Target: DUF6907 domain-containing protein, from Streptomyces (the sequence may be one domain of it).

Target sequence: MQNNVPPPCARLDGQCTGEHCGDRGDPREPIHHGPEHGLNVSFADHPLIPFQLTQWEDEQPRLTVYAGRVWPDLTVAQVDELLVAFDQYTGALRVAREHLARAAAEDDAGRFVARHFPQISAFLTSEREREAGR

Starting binder, a nanobody and the first incumbent: EVQLVESGGGLVQPGGSLRLSCVGSGRISNFIATGWYRQAPGQEPEFLARIRRSGKIIYADSVKGRFTISRDLAKSTVYLQMDYLKPEDTAVYYCNALLPGTFKEAWGQGTQVTVSS

Computed backbone of the complex, before any changes:
């Protein structure tokens, strides 16, 4: 409550940071994103091959993977560090894949209800927003 | 640090055309979205067009059919083709990008477009 933590956001299977959605986002084109993950090594200033879950509100959720830079020449010790980082990266990617799959399924279900039962969808959306606001 | 530089503005007669360019530092293929806004004196900025990383394009209704956004990823450049220009299109035109990771916005310094007889 005292640390300027963004309010919770249920998008992206609970992975949305809340930093750029709701009152903190652009109401003309809202977008959700999860935390950034990547290969974290001491010899790079930024994570290599970074990724994060993303979703424009009018689209399906996606995993966004950013293009990497030219890799430096590595020593044996730096290769050993990179191998450890890859293990952690692969783990994070598997977790992100599971979140993406659940978020996509939830989004598909919501779009089906909105298309086929618009009165019910509007009511349910209104009730969730009212209850989340409290 | 990301920098965006617009060019291609100027004076044009009503009914004319201009093509604006926005060159971004680094590779724009990593940007979440890149787009164009304009601001006339005493008015709030107006969204015009956006191209998302996926290539999906969104236009404001006020310019649909007259303005076309495109990009050349190899040149790290986003374009705005403006046709059938009207005096109401007179404004400073800004390039904007939504950046990877942090999702912070980057803005260019703007280029003046004046449509006048």

Numbering is sequential along each chain shown. Every structure and every binding outcome here is computed; none has been measured in an experiment.

## Mutant 1: R53S/I58M/T102I

The R53S/I58M/T102I mutant probably binds less strongly than the incumbent, by the prediction, so all three mutations are dropped. In the incumbent's CDR2, Arg53 packs against the target's Thr64 and its side chain hydrogen-bonds to the backbone of Val65, while Ile58 lies against Glu29. In CDR3, the backbone of Thr102 hydrogen-bonds to His20. The mutant's modelled pose is too uncertain to give new contacts. Serine is shorter and uncharged, which may cost the Arg53 contacts, but the three effects cannot be separated.

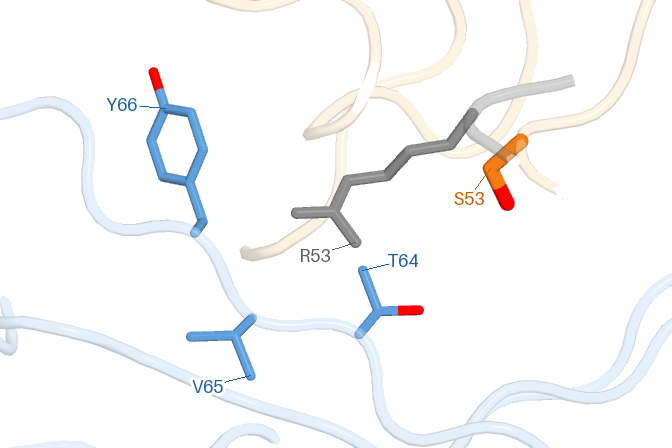
R53S beside the target's Thr64, Val65 and Tyr66, with the old side chain in gray, the new one in orange and target residues in blue. Each close-up shows one of several predicted models, with close polar atoms joined by dashes; the text goes by what most predictions agree on, which may be fewer bonds.

## Mutant 2: A33V/R52Y/P100D

The complex formed by the target and the binder bearing A33V/R52Y/P100D is likely much looser than with the incumbent, according to the model. The incumbent stays. Its Arg52, in CDR2, forms salt bridges with the target's Glu29, Asp58 and Glu59 and packs on Trp56. Ala33 in CDR1 also touches Trp56, and Pro100 in CDR3 touches Tyr66. No trustworthy pose shows what replaces these contacts. Tyrosine carries no positive charge to pair with three acids, a plausible part of the loss, though the mutations come together.

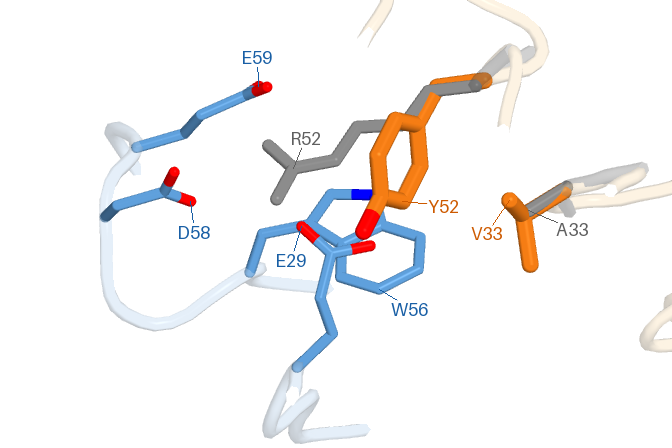
R52Y and A33V, laid onto the earlier design's pose, near the target's Glu29, Trp56, Asp58 and Glu59.

## Mutant 3: I32V/R52K/F103L

Within the binder, the I32V/R52K/F103L change is predicted to decrease its affinity for the target by a wide margin, and the incumbent is kept. Ile32 in CDR1 packs on the target's Trp56 and Tyr66. Phe103 in CDR3 covers His20, Ile31, His33, Gln52 and Thr54. Arg52 holds its three acids. The new contacts cannot be read with confidence. Lysine keeps the positive charge at 52, so loss of charge is not the explanation here; leucine's loss of the aromatic ring at 103 may matter, but nothing isolates it.

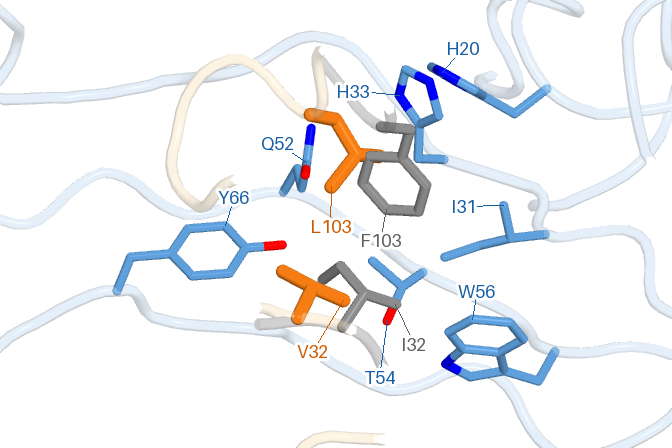
F103L and I32V near the target's His20, Ile31, His33, Gln52, Thr54, Trp56 and Tyr66.

## Mutant 4: F103H

F103H, compared with the incumbent, is predicted to reduce affinity for the target, and the mutation is not carried forward. This is a single change in CDR3, so the loss belongs to it. Phe103 packs on the target's His20, Ile31, His33, Gln52 and Thr54; how His103 sits is not modelled reliably. Histidine is still aromatic but more polar, which probably suits this partly greasy patch less well.

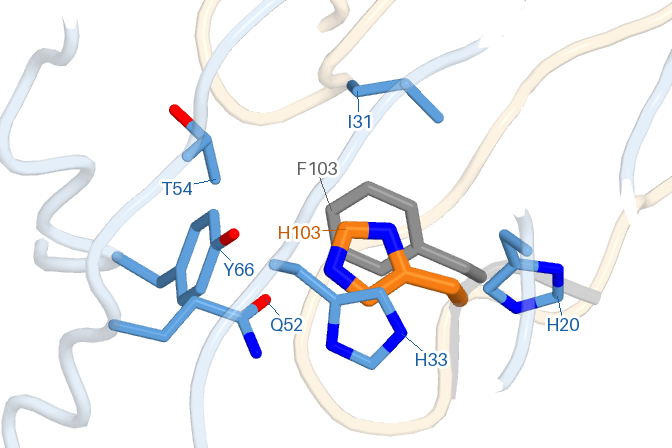
F103H near the target's His20, Ile31, His33, Gln52, Thr54 and Tyr66.

## Mutant 5: I32W/P100I/F103M

Should I32W/P100I/F103M be adopted, the target is expected to be held more weakly, so the incumbent remains. The mutations replace Ile32, which rests on the target's Trp56 and Tyr66; Pro100, which touches Tyr66; and Phe103, with its broad contact around His20 and His33. The new pose is unclear. All three replacements are hydrophobic, so greasiness alone does not seem to be enough, but the contacts do not say which change hurts.

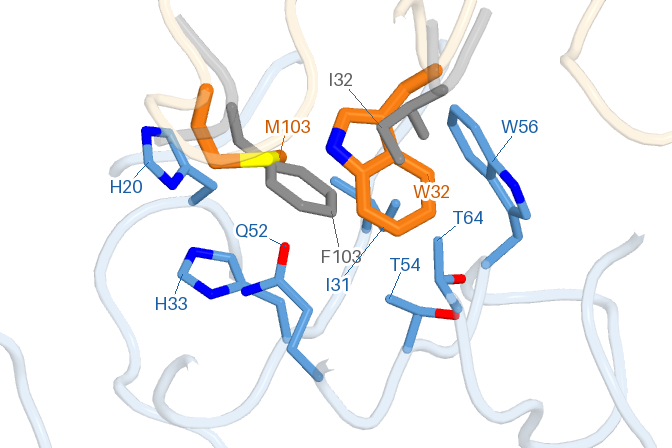
F103M and I32W near the target's His20, Ile31, His33, Gln52, Thr54, Trp56 and Thr64.

## Mutant 6: S54R/I58L/P100F

The S54R/I58L/P100F mutant probably binds more strongly, by the prediction, and becomes the incumbent with all three mutations. In CDR3, Pro100 meets only the target's Tyr66, whereas Phe100 packs on Glu36, Pro50, Phe51, Gln52, Thr64 and Tyr66. In CDR2, Ser54 has no lasting contact, while Arg54 lies against Arg62 despite the like charges. Leu58 keeps the contact with Glu29. Ile32 loses Tyr66, and Arg50 loses its packing on Glu29 and sits near like-charged Arg28. The larger aromatic surface at 100 is a likely contributor, but the gain belongs to the group.

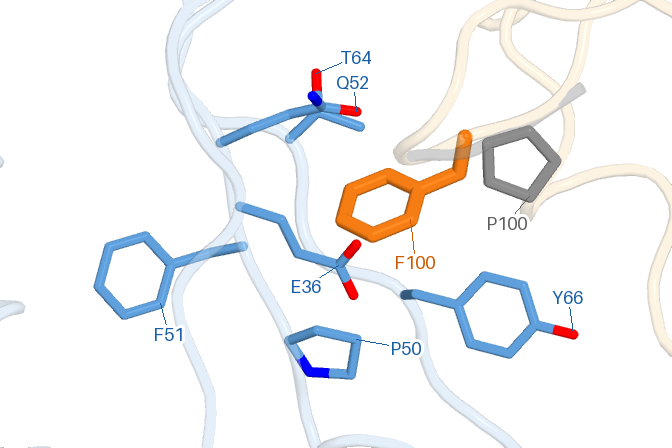
P100F near the target's Glu36, Pro50, Phe51, Gln52, Thr64 and Tyr66.

## Mutant 7: R52Y/R53F/G101Q

The complex formed by the target and the binder bearing R52Y/R53F/G101Q is likely much looser than with the incumbent, by the computed ranking, and the mutations are discarded. Two CDR2 arginines go: Arg52, paired with the target's Glu29, Asp58 and Glu59, and Arg53, bound to the backbone of Val65. In CDR3, the backbone of Gly101 hydrogen-bonds to Gln52. No replacement contact can be read reliably. Removing two positive charges beside an acidic patch probably costs binding, although G101Q may contribute.

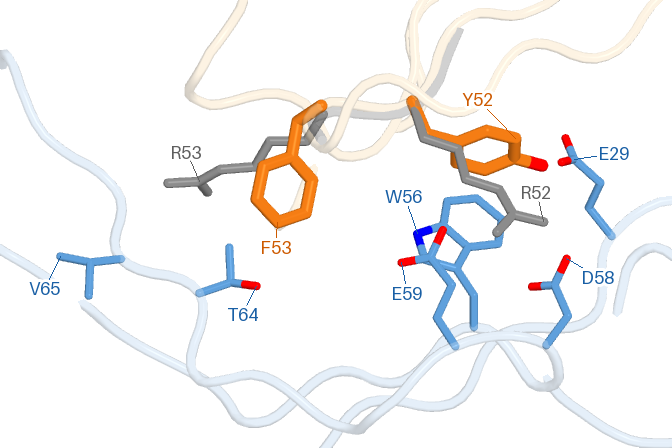
R52Y and R53F, laid onto the earlier design's pose, near the target's Glu29, Trp56, Asp58, Glu59, Thr64 and Val65.

## Mutant 8: F100W

Within the binder, the F100W change is predicted to decrease its affinity for the target, and Phe100 stays. Trp100 keeps all six of phenylalanine's packing partners on the target and adds a hydrogen bond to Glu36. Elsewhere, Asn30 in CDR1 loses its hydrogen bond to the backbone of Ala67. That loss may offset the gain, perhaps because the larger ring fits less easily, but the contacts do not settle it.

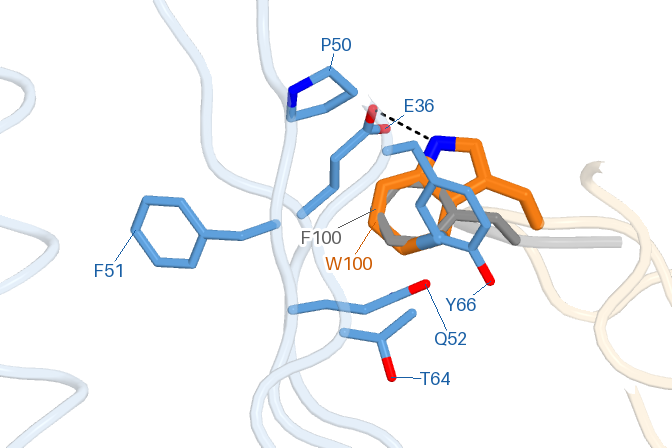
F100W near the target's Glu36, Pro50, Phe51, Gln52, Thr64 and Tyr66.

## Mutant 9: R27K/R53I/F100W

R27K/R53I/F100W, compared with the incumbent, is predicted to reduce affinity for the target severely, and none of it is kept. Arg27 in CDR1 only grazes the target's Ala67, so it has little to lose. Arg53 packs on Thr64 and hydrogen-bonds to the backbone of Val65, and isoleucine has no polar side chain to replace that bond. F100W is already unfavorable alone; the rest of the drop cannot be assigned, as the pose is uncertain.

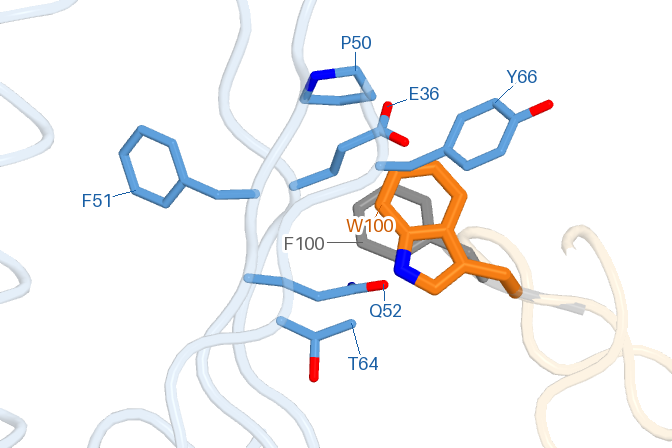
F100W, from the mutant that also carries R27K and R53I, near the target's Glu36, Pro50, Phe51, Gln52, Thr64 and Tyr66.

## Mutant 10: N30K/R50F/F100A

Should N30K/R50F/F100A be adopted, the target is expected to be held far more weakly, so the incumbent stands. Asn30 packs on the target's Tyr66 and Ala67 and hydrogen-bonds to the backbone of Ala67. Arg50 in CDR2 forms salt bridges with Asp26 and Glu29, and Phe100 fills its six-residue site. The new arrangement is not resolved. Phenylalanine cannot pair with the acids, and alanine is much smaller than phenylalanine; either could explain part of the loss.

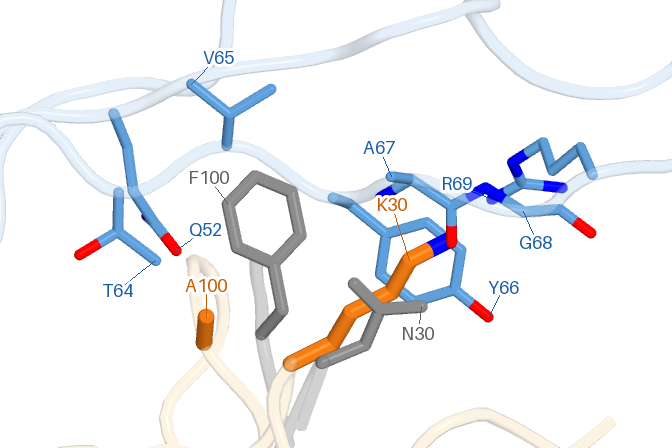
F100A and N30K, laid onto the earlier design's pose, near the target's Gln52, Thr64, Val65, Tyr66, Ala67, Gly68 and Arg69.

## Mutant 11: R27S/N30F/I32L

The R27S/N30F/I32L mutant probably binds more strongly, by the prediction, and its three CDR1 mutations join the incumbent. Phe30 packs on the target's Tyr66 but gives up asparagine's contacts with Ala67. Ser27 has no lasting contact, and Leu32 only grazes Ile31, Trp56 and Thr64, where Ile32 had packed on Trp56. Arg53 also loses its packing on Thr64, and Thr102 its backbone hydrogen bond to His20. An aromatic pairing of Phe30 with Tyr66 may help, but the contact changes, mostly losses, do not explain the gain.

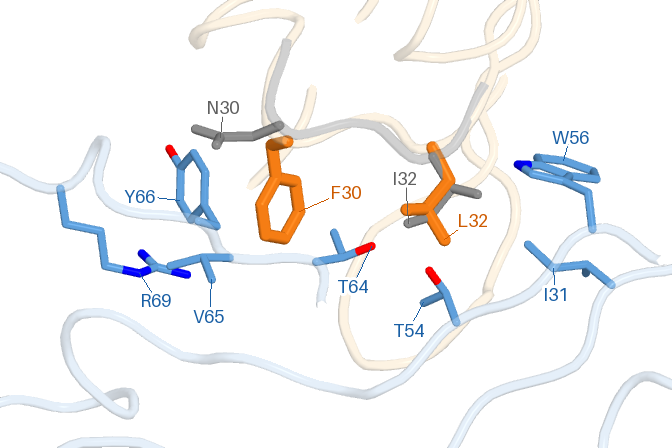
N30F and I32L near the target's Ile31, Thr54, Trp56, Thr64, Val65, Tyr66 and Arg69.

## Mutant 12: F30L/R50L/F100I

The complex formed by the target and the binder bearing F30L/R50L/F100I is likely much looser than with the incumbent, as modelled, and the incumbent is unchanged. Phe30 and Phe100 both pack on the target's Tyr66, and Arg50 pairs with Asp26 and Glu29. The replacements' contacts are too uncertain to describe. All three are aliphatic, so two aromatic rings and a positive charge vanish together, a likely but undivided cause.

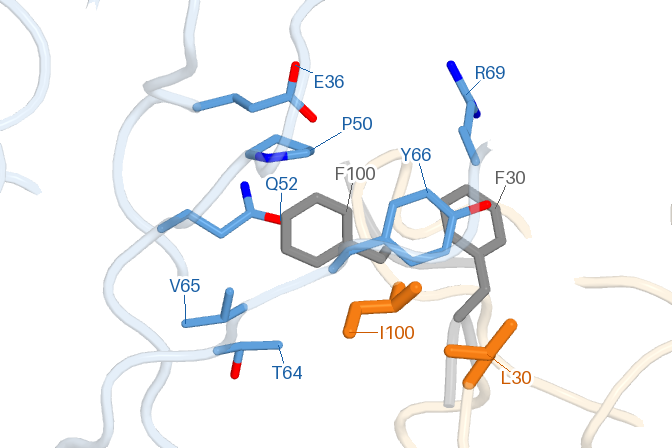
F100I and F30L near the target's Glu36, Pro50, Gln52, Thr64, Val65, Tyr66 and Arg69.

## Mutant 13: F30W/F100N/F103N

Within the binder, the F30W/F100N/F103N change is predicted to decrease its affinity for the target sharply, and it is set aside. Phe100 packs on Glu36, Pro50, Phe51, Gln52, Thr64 and Tyr66, and Phe103 on His20, Ile31, His33 and Gln52. The mutant's pose is unreliable. Putting small polar asparagines in both CDR3 sites probably removes hydrophobic packing; the part played by Trp30 stays unknown.

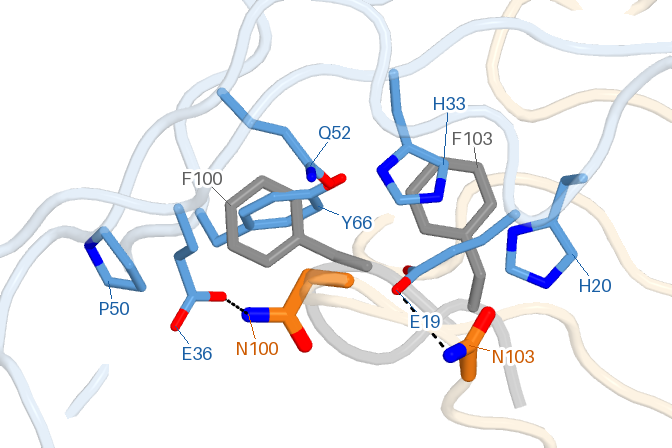
F100N and F103N near the target's Glu19, His20, His33, Glu36, Pro50, Gln52 and Tyr66.

## Mutant 14: F100P

F100P, compared with the incumbent, is predicted to reduce affinity for the target, so Phe100 is retained. This restores the starting residue at that position alone. Pro100 touches only the target's Tyr66, losing the other five packing partners, while the backbone of Gly101 gains a hydrogen bond to Tyr66. The smaller, non-aromatic side chain probably gives up more than that bond returns.

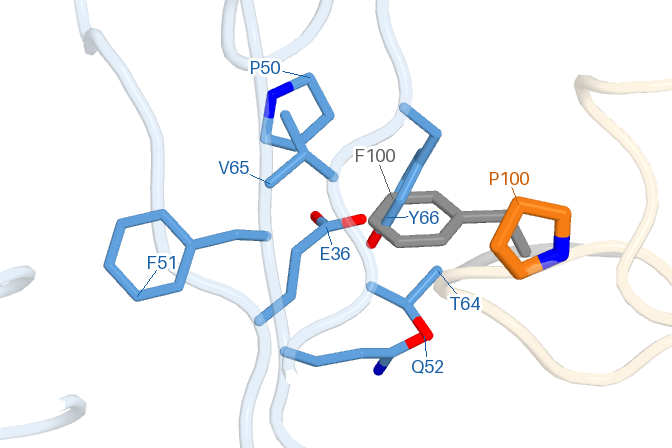
F100P near the target's Glu36, Pro50, Phe51, Gln52, Thr64, Val65 and Tyr66.

## Mutant 15: F100V

Should F100V be adopted, the target is expected to be held far more weakly, and the incumbent keeps its phenylalanine. Val100 retains only Tyr66 among the target residues that Phe100 packs on. Two hydrogen bonds appear: Ser29's side chain to the backbone of Ala67, and Gly101's backbone to Tyr66. They do not seem to repay the packing lost with the smaller side chain.

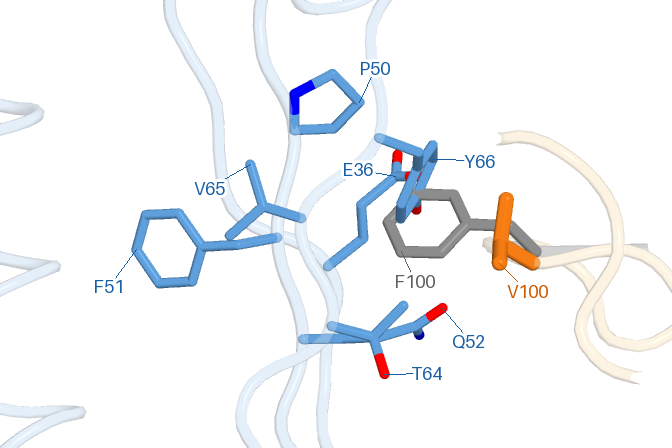
F100V near the target's Glu36, Pro50, Phe51, Gln52, Thr64, Val65 and Tyr66.

## Mutant 16: R53G/L58A/L98M

The R53G/L58A/L98M mutant probably binds much less strongly, by the prediction, and the incumbent holds. Arg53 hydrogen-bonds to the backbone of the target's Val65, Leu58 packs on Arg28 and Glu29, and Leu98 in CDR3 packs on Trp56. The new contacts cannot be trusted. Glycine has no side chain to make the Arg53 bond, and alanine offers less surface than leucine; the share of each mutation is unknown.

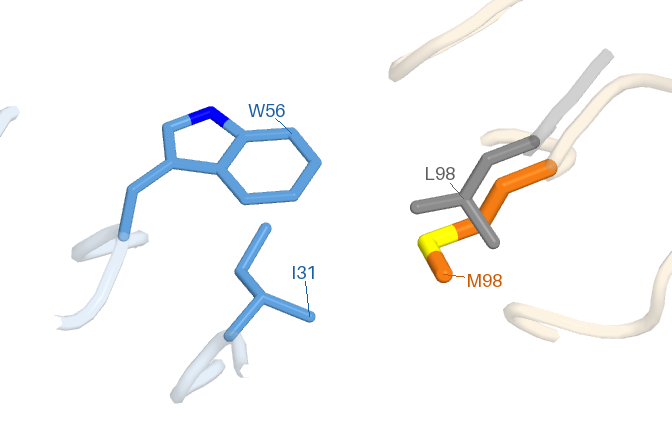
L98M near the target's Ile31 and Trp56.

## Mutant 17: S29N

The complex formed by the target and the binder bearing S29N is likely tighter than with the incumbent, by the computed ranking, and Asn29 is carried forward. In CDR1, Ser29 and Asn29 alike make only marginal contact with the target's Tyr66. The one recorded gain is nearby, where Ser27 now packs on Tyr66. That may help, but it is thin evidence for the cause.

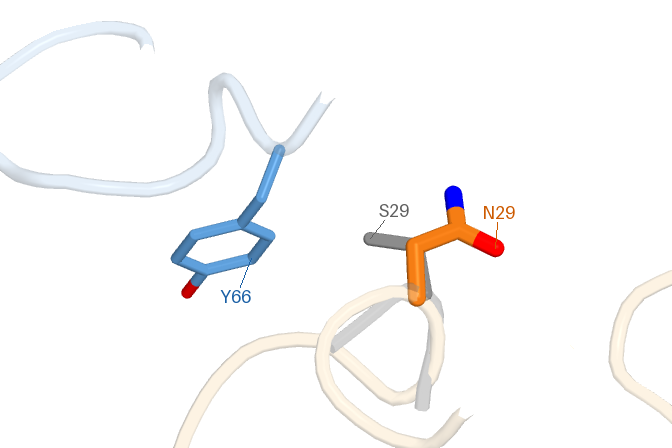
S29N near the target's Tyr66.

## The final design

The last incumbent is the overall best, predicted to bind far more strongly than the start. It carries R27S, S29N, N30F, I32L, S54R, I58L and P100F, and its modelled interface is moderately confident.

Final binder: EVQLVESGGGLVQPGGSLRLSCVGSGSINFFLATGWYRQAPGQEPEFLARIRRRGKILYADSVKGRFTISRDLAKSTVYLQMDYLKPEDTAVYYCNALLFGTFKEAWGQGTQVTVSS

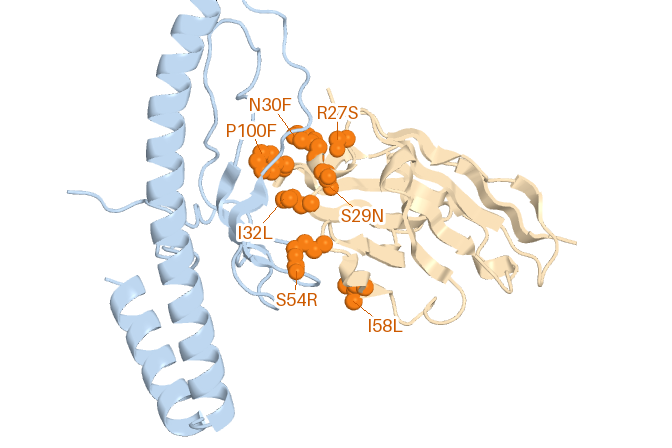
The whole final complex, with the target in pale blue, the binder in pale orange and the side chains that differ from the start as orange spheres.

## What this target wants from a binder

The predictions favor phenylalanine at binder position 100, against the target's Glu36, Pro50, Phe51, Gln52, Thr64 and Tyr66. This is the best-tested lesson: tryptophan, proline and valine each lose there as single mutations. Position 103 also favors phenylalanine, since histidine loses alone, and leucine, methionine and asparagine appear only in losing groups.

In CDR2, the predictions favor arginine at 50 and 52, facing the acids Asp26, Glu29, Asp58 and Glu59. Every group that replaces either one loses heavily, even with lysine at 52, but no single mutation proves the point. Arg53 is likewise best left alone, with the same doubt. Arg54, which pairs with Glu59 in the final model, and Leu58 arrive in a winning group, so their own worth is untested.

In CDR1, phenylalanine at 30 seems to suit Tyr66, though it too arrives in company; asparagine at 29 helps by itself, for reasons the contacts leave open. What the predictions warn against is shrinking or enlarging the side chain at 100, making 103 more polar, and trading the CDR2 arginines for uncharged residues.